Client: The target is an Lrp/AsnC family transcriptional regulator from Natrialbaceae, possibly one domain of it, and the binder is a 64-residue minibinder. These are the starting sequences.
Target: MAQDGLELDETDKGILQLLQHDARNYTTKEIGDAVGVSDTTVSNRIAALESEGVIEGYTVELDFERIGVNPKMLLVCTAPASEREALAEKAIEMDGVTEVRTVLAGERNLHVTTVGRSIAELSEISQRLEGIGLDLLDSGVVKSAHRCPFDHLGDDAVNP
Starting binder: NRELSRRLAERFIRAINRASSVEEGRALAERFLERFPGVISPDDRAIAINAFLKFRARMRRRQR

Predicted complex (target, then binder):
């Protein structure tokens, strides 16, 4: 909880909103102009947010179908609660696994997103997940995913 | 066409659900995907692959 002294101010929130929208193309000057501070202040705030772990990292979103890697599958698994996080760390290291989510639940508590080019590749990934101790209970084809920046201030002062 | 693709995929899914083993199901899936290249839409292909994965999971739970 922010009770530990970690509190985001309005500048931090504006920076985070813009970065969630487009972390690649906004310069620190553009961000600064939008939130009303210098580019140096933006740089320092981003570095602090990274150091404190508020920004966990950066990545790219890929359309795997366009690059010839389909289908994309959601695999719904159960892990023993005491091992769930350790198994998630093992699962994310497997070739073809692109995302792992842990869910606070008794069953269906570890969800794996995977891609492959063939039934053989996807079967192998399923087999490896079972081999480390996960029970695969269900699966589905991921057709599309939709994301939106978290707007902590409603429609806010920094919409691009 | 899309109607033919869907009908073929549905037939495959029914066949795999009647398979007596994971090995039989995999062979059916591989033959289906090999025999109809270009006829089966990408979506129906994905659905058929998913059907096999669900069948496999079900069969492995029964064999434990």
């Amino acid at each position: 909880m922010a009770q530990d002294g970690l509190e985001l101010d309005e500048t931090d929130k504006g920076i985070l909103q813009l970065l969630q929208h487009d972390a690649r193309n906004y310069t620190t000057k553009e961000i600064g102009d939008a939130v009303g501070v210098s580019d140096t202040t933006v740089s320092n705030r981003i570095a602090a947010l990274e150091s404190e772990g508020v920004i966990e990292g950066y990545t790219v979103e890929l359309d795997f179908e366009r690059i010839g890697v389909n289908p994309k599958m959601l695999l719904v698994c159960t892990a023993p609660a005491s091992e769930r996080e350790a198994l998630a760390e093992k699962a994310i290291e497997m070739d073809g696994v692109t995302e792992v989510r842990t869910v606070l639940a008794g069953e269906r508590n570890l969800h794996v997103t995977t891609v492959g080019r063939s039934i053989a590749e996807l079967s192998e990934i399923s087999q490896r997940l079972e081999g480390i101790g996960l029970d695969l209970l269900d699966s589905g084809v991921v057709k599309s995913a939709h994301r939106c920046p978290f707007d902590h201030l409603g429609d806010d002062a920094v919409n691009p | 066409n899309r109607e033919l693709s869907r009908r073929l995929a549905e037939r495959f899914i029914r066949a795999i659900n009647r398979a007596s083993s994971v090995e039989e199901g995999r062979a059916l899936a591989e033959r289906f995907l090999e025999r109809f290249p270009g006829v089966i839409s990408p979506d129906d292909r994905a659905i058929a692959i998913n059907a096999f994965l669900k069948f496999r999971a079900r069969m492995r739970r029964r064999q434990r």
How does the starting design sit?

Consultant: The binding effects, like the structures, are computed, not measured, and may be wrong. In the model, the binder's third helix does most of the work. Its Asn50 sits against target Met73, Gly140 and Val141, with hydrogen bonds to Ser139 and the backbone of Gly140. Around it, binder Ala46, Ile49, Phe52, Leu53 and Ala57 make apolar contacts, while Asp43, Lys54, Arg56 and Arg60 form salt bridges with target Lys143, Asp138, Glu130 and Glu130 respectively. Arg64, just past the helix, pairs with target Asp135. From the second helix, Leu33 touches target Ile119. This design is the first baseline.

Client: The first round is p.Val22Ile, in the binder's second helix. What does it do?

Consultant: It is predicted to be tolerated, with no real change, so the baseline stays. Neither Val22 nor Ile22 has a steady contact with the target. One apolar side chain replaces a slightly larger one away from the interface, which probably explains the small effect.

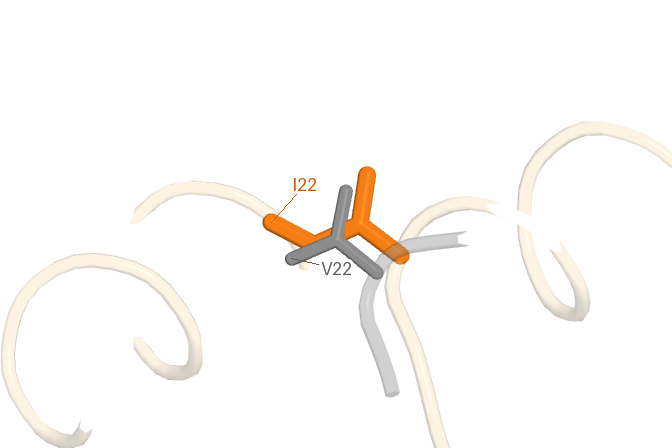
Close-up of binder p.Val22Ile, old side chain gray and new one orange; target residues are blue in these views, but none is close enough to be drawn here. Only one of the repeated predictions is pictured each time, with dashes for its possible hydrogen bonds; a bond that most other predictions lack is treated as absent in the text.

Client: Next come p.Glu30Leu in helix 2 and p.Leu53Phe in helix 3, together.

Consultant: The pair is predicted to bind worse, and the baseline is kept. Before the change, Glu30 only grazes target Ile119, while Leu53 rests on target Leu122. The variant has no reliable modelled placement, so its new contacts can't be read. Phenylalanine's bulk may fit poorly at 53, but the round can't separate the two replacements.

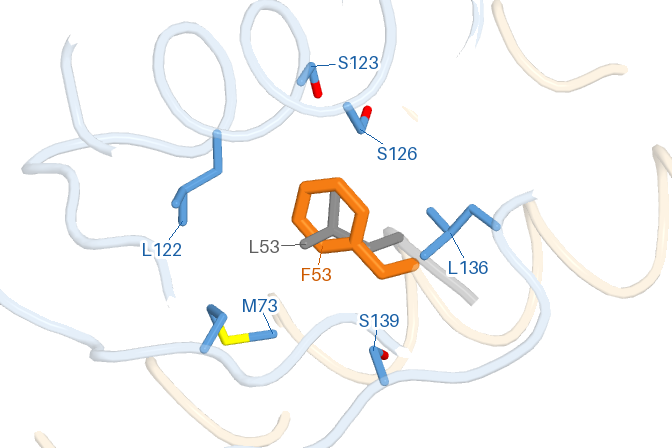
Close-up of binder p.Leu53Phe near target Met73, Leu122, Ser123, Ser126, Leu136 and Ser139.

Client: And p.Ala29Ser, p.Phe52Tyr and p.Arg64His as a set?

Consultant: Together they are predicted to be damaging; the baseline doesn't move. Phe52 lies against target Ile119, Ala29 sits at the edge of the same residue, and Arg64 holds a salt bridge with target Asp135. Again the new placement is too uncertain to interpret. Two of the edits add polarity beside an apolar target residue and the third weakens a positive charge, so any of them could contribute.

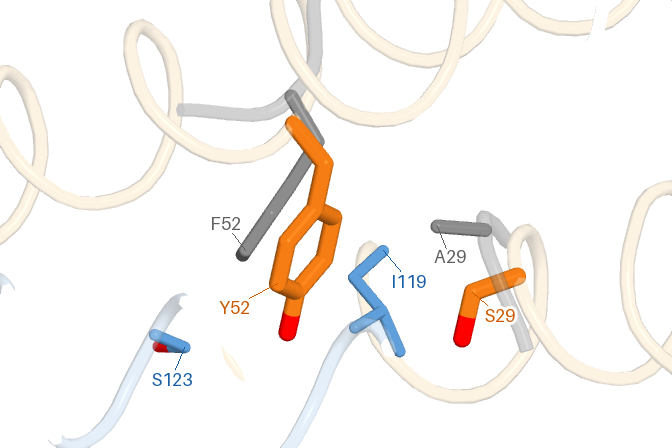
Close-up of binder p.Phe52Tyr and p.Ala29Ser near target Ile119 and Ser123.

Client: What about p.Ala57Ile alone, in helix 3?

Consultant: This one is predicted to be advantageous and becomes the new baseline. Ala57 touches only target Leu136; Ile57 reaches Leu136, Leu137 and Asp138. The larger apolar side chain likely covers more of this strand. Nearby, binder Lys54 gains a hydrogen bond to the backbone of target Ser139, and Leu53 shifts from target Leu122 to Met73. Arg56 gives up its contact with target Gln127.

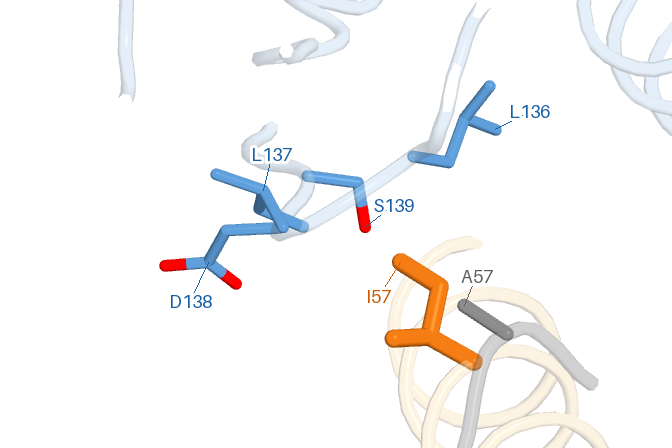
Close-up of binder p.Ala57Ile near target Leu136, Leu137, Asp138 and Ser139.

Client: On that baseline, p.Leu33Phe, p.Asp43Glu and p.Asn50Glu go in together.

Consultant: The set is predicted to bind far worse, so it is dropped. Asn50 has the most to lose: its contacts with target Met73, Gly140 and Val141, and its hydrogen bonds to Ser139 and the Gly140 backbone. Leu33 touches target Ile119, and Asp43 pairs with target Lys143. A charged Glu50 may suit that mostly uncharged pocket badly, but the model settles on no dependable pose and the three effects stay entangled.

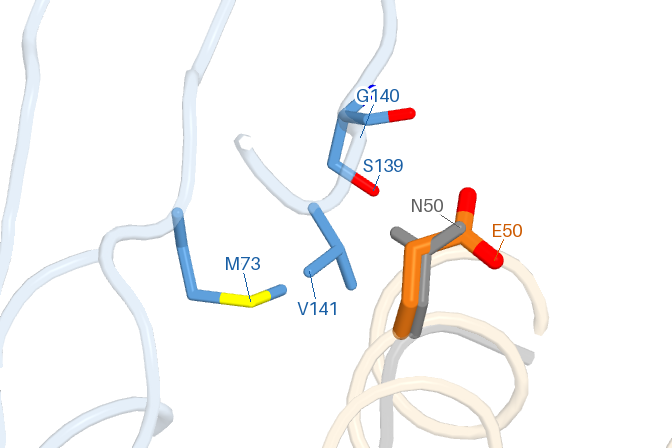
Close-up of binder p.Asn50Glu near target Met73, Ser139, Gly140 and Val141.

Client: Then p.Arg45Tyr, early in helix 3, with p.Arg64Glu.

Consultant: Worse binding is predicted, and the baseline remains. Arg45 hydrogen-bonds to target Asn70 and to the backbones of Asn70 and Arg117; Tyr45 loses all of that and merely skims target Arg117, Ser118 and Ile119. At 64, a salt bridge with target Asp135 gives way to two negative charges near each other. Repulsion there is a plausible cause, alongside the lost hydrogen bonds.

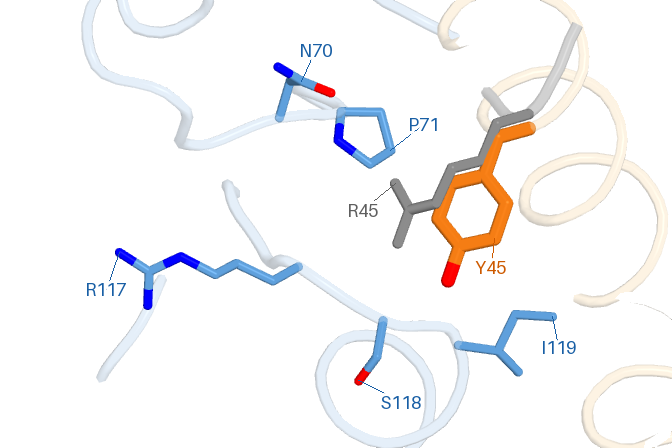
Close-up of binder p.Arg45Tyr near target Asn70, Pro71, Arg117, Ser118 and Ile119.

Client: How do p.Ala29Ser, p.Glu30Asp and p.Phe52Lys fare as a trio?

Consultant: They are predicted to be strongly damaging, and the baseline holds. All three original residues contact target Ile119. Afterwards Ser29 and Lys52 keep only a marginal touch, and Asp30 has no steady contact. Replacing an aromatic side chain with a charged one beside isoleucine probably hurts, though the trio can't be divided.

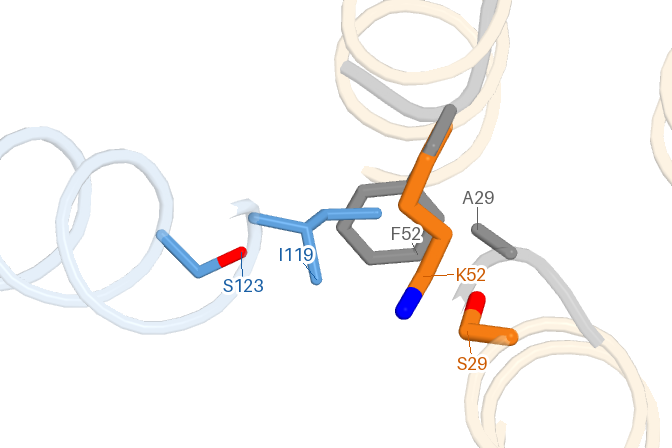
Close-up of binder p.Phe52Lys and p.Ala29Ser near target Ile119 and Ser123.

Client: The next pair is p.Leu4Glu in helix 1 and p.Arg26Leu in helix 2.

Consultant: The pair is predicted to bind better and is carried forward as the new baseline. Position 4 touches nothing on the target before or after. Arg26 has no steady contact either, but Leu26 lies against target Ile119, a sensible apolar match. Binder Phe52 also gains target Ser123, and Arg56 regains Gln127. The new contact makes Leu26 a likely contributor, but neither replacement is tested alone.

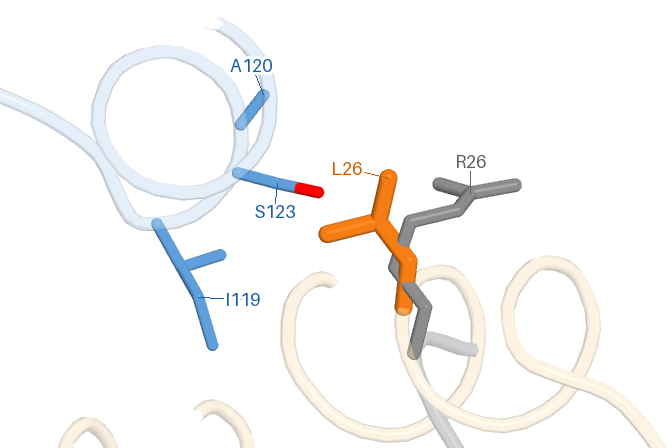
Close-up of binder p.Arg26Leu near target Ile119, Ala120 and Ser123.

Client: With those in place, what do p.Ala15Glu in helix 1 and p.Glu24Gln in helix 2 do?

Consultant: Both together are predicted to be tolerated, leaving binding about level and the baseline as it is. Neither position has a steady target contact, with the old residue or the new. Being away from the interface probably makes these changes in charge matter little.

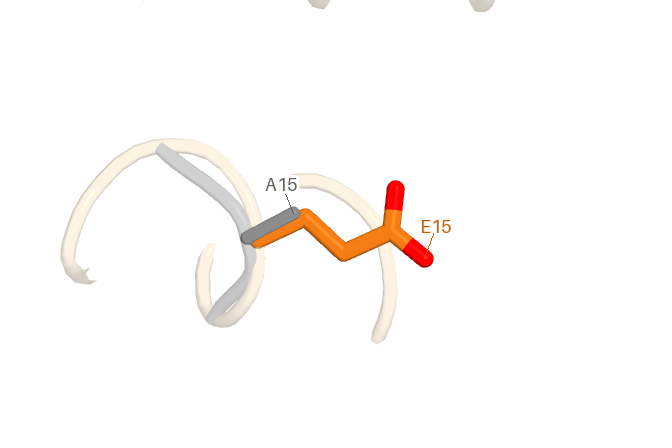
Close-up of binder p.Ala15Glu, with no target residue close enough to be drawn.

Client: Now p.Arg56Tyr, in helix 3, with p.Arg64Lys.

Consultant: This round is predicted to be damaging, and the baseline is retained. Tyr56 still covers target Ser126 and Gln127, and adds contact and a hydrogen bond with Glu130, but Arg56's salt bridge to Glu130 is gone. Lys64 keeps the salt bridge with target Asp135. Losing a positive charge opposite Glu130 is the likelier weakness, though the pair isn't split.

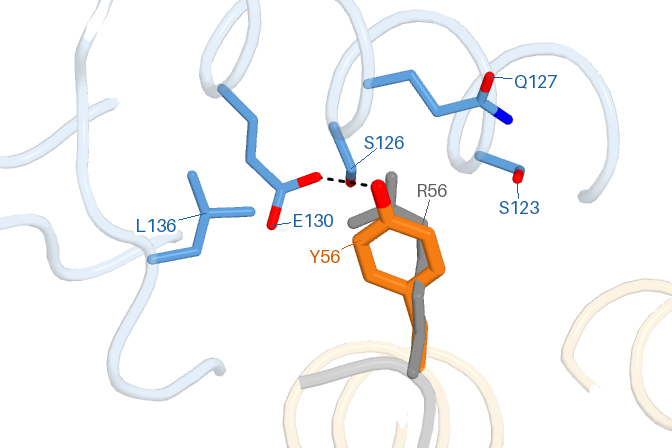
Close-up of binder p.Arg56Tyr near target Ser123, Ser126, Gln127, Glu130 and Leu136.

Client: And p.Glu30Met together with p.Asn50Tyr?

Consultant: They are predicted to bind worse, so neither is kept. Met30 gains firmer contact with target Ile119 and Ala120. Tyr50 still touches target Ser139, Gly140 and Val141, but loses Met73 and both of Asn50's hydrogen bonds. Elsewhere, binder Lys54 loses its salt bridge with target Asp138. The lost polar contacts may outweigh the added apolar ones.

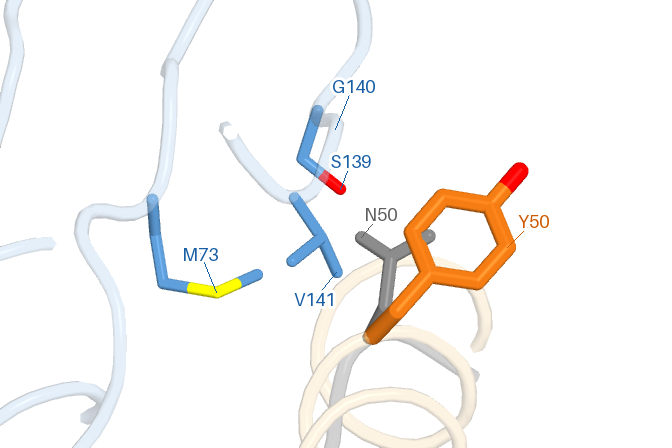
Close-up of binder p.Asn50Tyr near target Met73, Ser139, Gly140 and Val141.

Client: Next, p.Lys54Arg and p.Ile57Val, both in helix 3.

Consultant: A worse result is predicted, and the baseline stands. Arg54 keeps the salt bridge with target Asp138 and the hydrogen bond to the Ser139 backbone. Val57 holds on to target Leu136 and Leu137 but loses Asp138. The smaller side chain at 57 is the more visible loss, though it can't be blamed on its own.

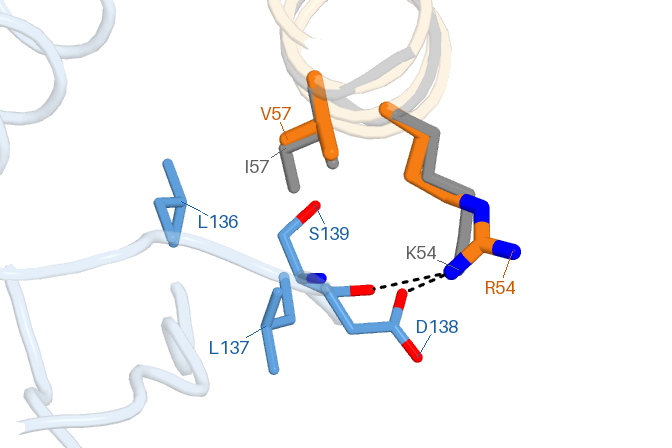
Close-up of binder p.Ile57Val and p.Lys54Arg near target Leu136, Leu137, Asp138 and Ser139.

Client: What does p.Gly38Asp do, in the loop between helices 2 and 3?

Consultant: It is predicted to be tolerated, with binding about equal; the baseline is unchanged. Neither residue has a steady contact with the target, so the added negative charge probably has little to act on.

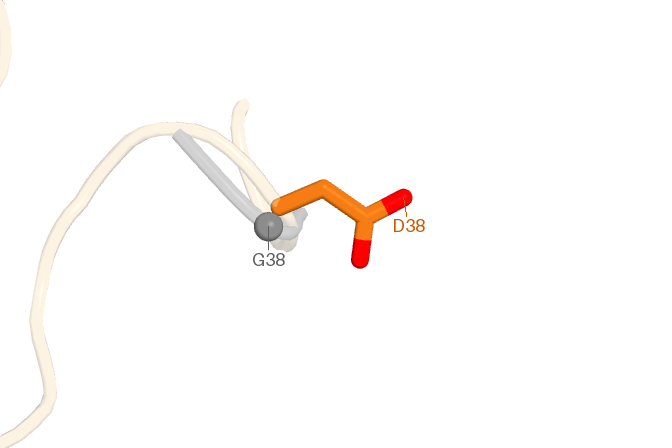
Close-up of binder p.Gly38Asp, with no target residue close enough to be drawn.

Client: Then three in helix 3: p.Asp43Pro, p.Ala46Asn and p.Lys54Gln.

Consultant: The set is predicted to be neutral overall, so the baseline isn't replaced. Pro43 loses the salt bridge with target Lys143. Asn46 keeps target Pro71 and Val141 and adds a hydrogen bond to Glu65. Gln54 exchanges its salt bridge for hydrogen bonds to target Asp138 and Ser139, keeping the one to Ser139's backbone. Gains may offset losses here, so no single edit is shown to be harmless.

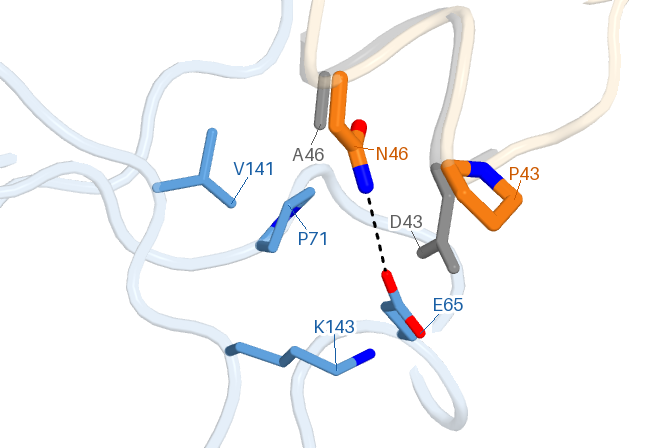
Close-up of binder p.Ala46Asn and p.Asp43Pro near target Glu65, Pro71, Val141 and Lys143.

Client: How about p.Asp43Val, p.Ile57Val and p.Arg64Ala together?

Consultant: Far worse binding is predicted, and the baseline stays put. The starting contacts are salt bridges from Asp43 to target Lys143 and from Arg64 to Asp135, plus Ile57's cover of Leu136, Leu137 and Asp138. Two charged partners disappear and one apolar side chain shrinks, which may add up. The variant's pose is too unsure to show which matters most.

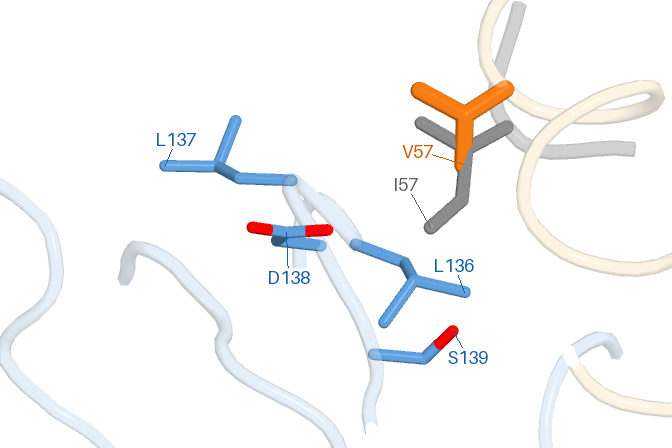
Close-up of binder p.Ile57Val near target Leu136, Leu137, Asp138 and Ser139.

Client: And p.Phe12Ala in helix 1, p.Ala19Gln in the following loop and p.Ile49Val in helix 3?

Consultant: Together they are predicted to be advantageous, and they form the new baseline. Val49 keeps Ile49's contacts with target Pro71 and Ile119, while positions 12 and 19 touch nothing on the target. Small shifts appear nearby: binder Leu26 adds target Ala120, Glu30 meets Ile119 and Leu53 gains Ser139, while Ala29 drops Ile119. These contacts don't clearly explain the gain, and the three remain unseparated.

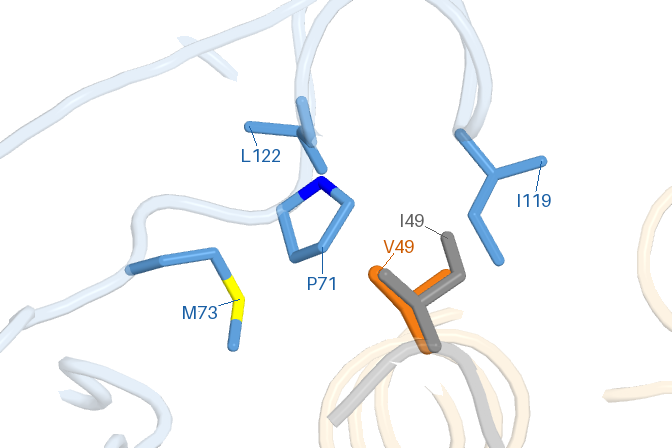
Close-up of binder p.Ile49Val near target Pro71, Met73, Ile119 and Leu122.

Client: Where does that leave the overall best?

Consultant: It is this last baseline, predicted to bind far better than the start. It carries p.Leu4Glu, p.Phe12Ala, p.Ala19Gln, p.Arg26Leu, p.Ile49Val and p.Ala57Ile.
Final binder: NREESRRLAERAIRAINRQSSVEEGLALAERFLERFPGVISPDDRAIAVNAFLKFRIRMRRRQR

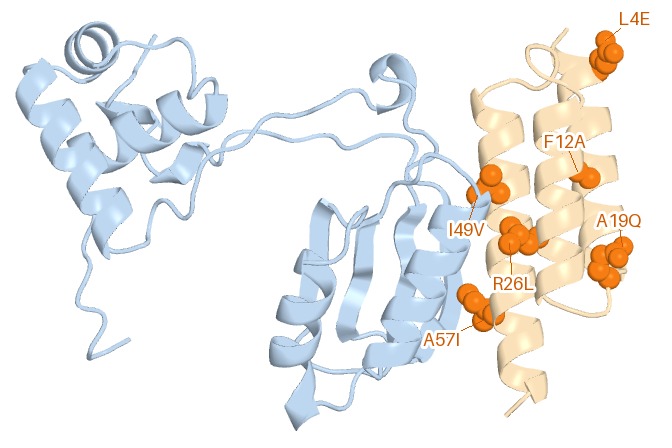
The whole final complex, target pale blue and binder pale orange, with the side chains that differ from the start as orange spheres.

Client: So what does this target want from a binder?

Consultant: The predictions favor a third helix that combines apolar cover with well-placed polar groups. Position 57 gives the clearest lesson: isoleucine beats alanine on its own, and both sets containing valine there do worse. Position 50 favors asparagine, which fits beside target Met73, Gly140 and Val141 and hydrogen-bonds at Ser139 and Gly140; the sets with glutamate or tyrosine lose out.

Around target Ile119, apolar side chains look best: phenylalanine at 52, and probably leucine at 26. Tyrosine or lysine at 52 appears only in weaker sets. Position 49 accepts valine within a better set, and leucine at 53 is safer than phenylalanine on the evidence of one mixed round.

Charge should complement the target. Arginine at 56 faces Glu130, and a positive residue at 64 faces Asp135; avoid glutamate at 64. Arginine at 45 is also worth keeping for its hydrogen bonds at Asn70. The salt bridge from Asp43 to Lys143 seems less essential, since a set without it holds level, and position 54 can perhaps be polar without charge. Most of these lessons come from combined replacements, so they are leads to test one at a time.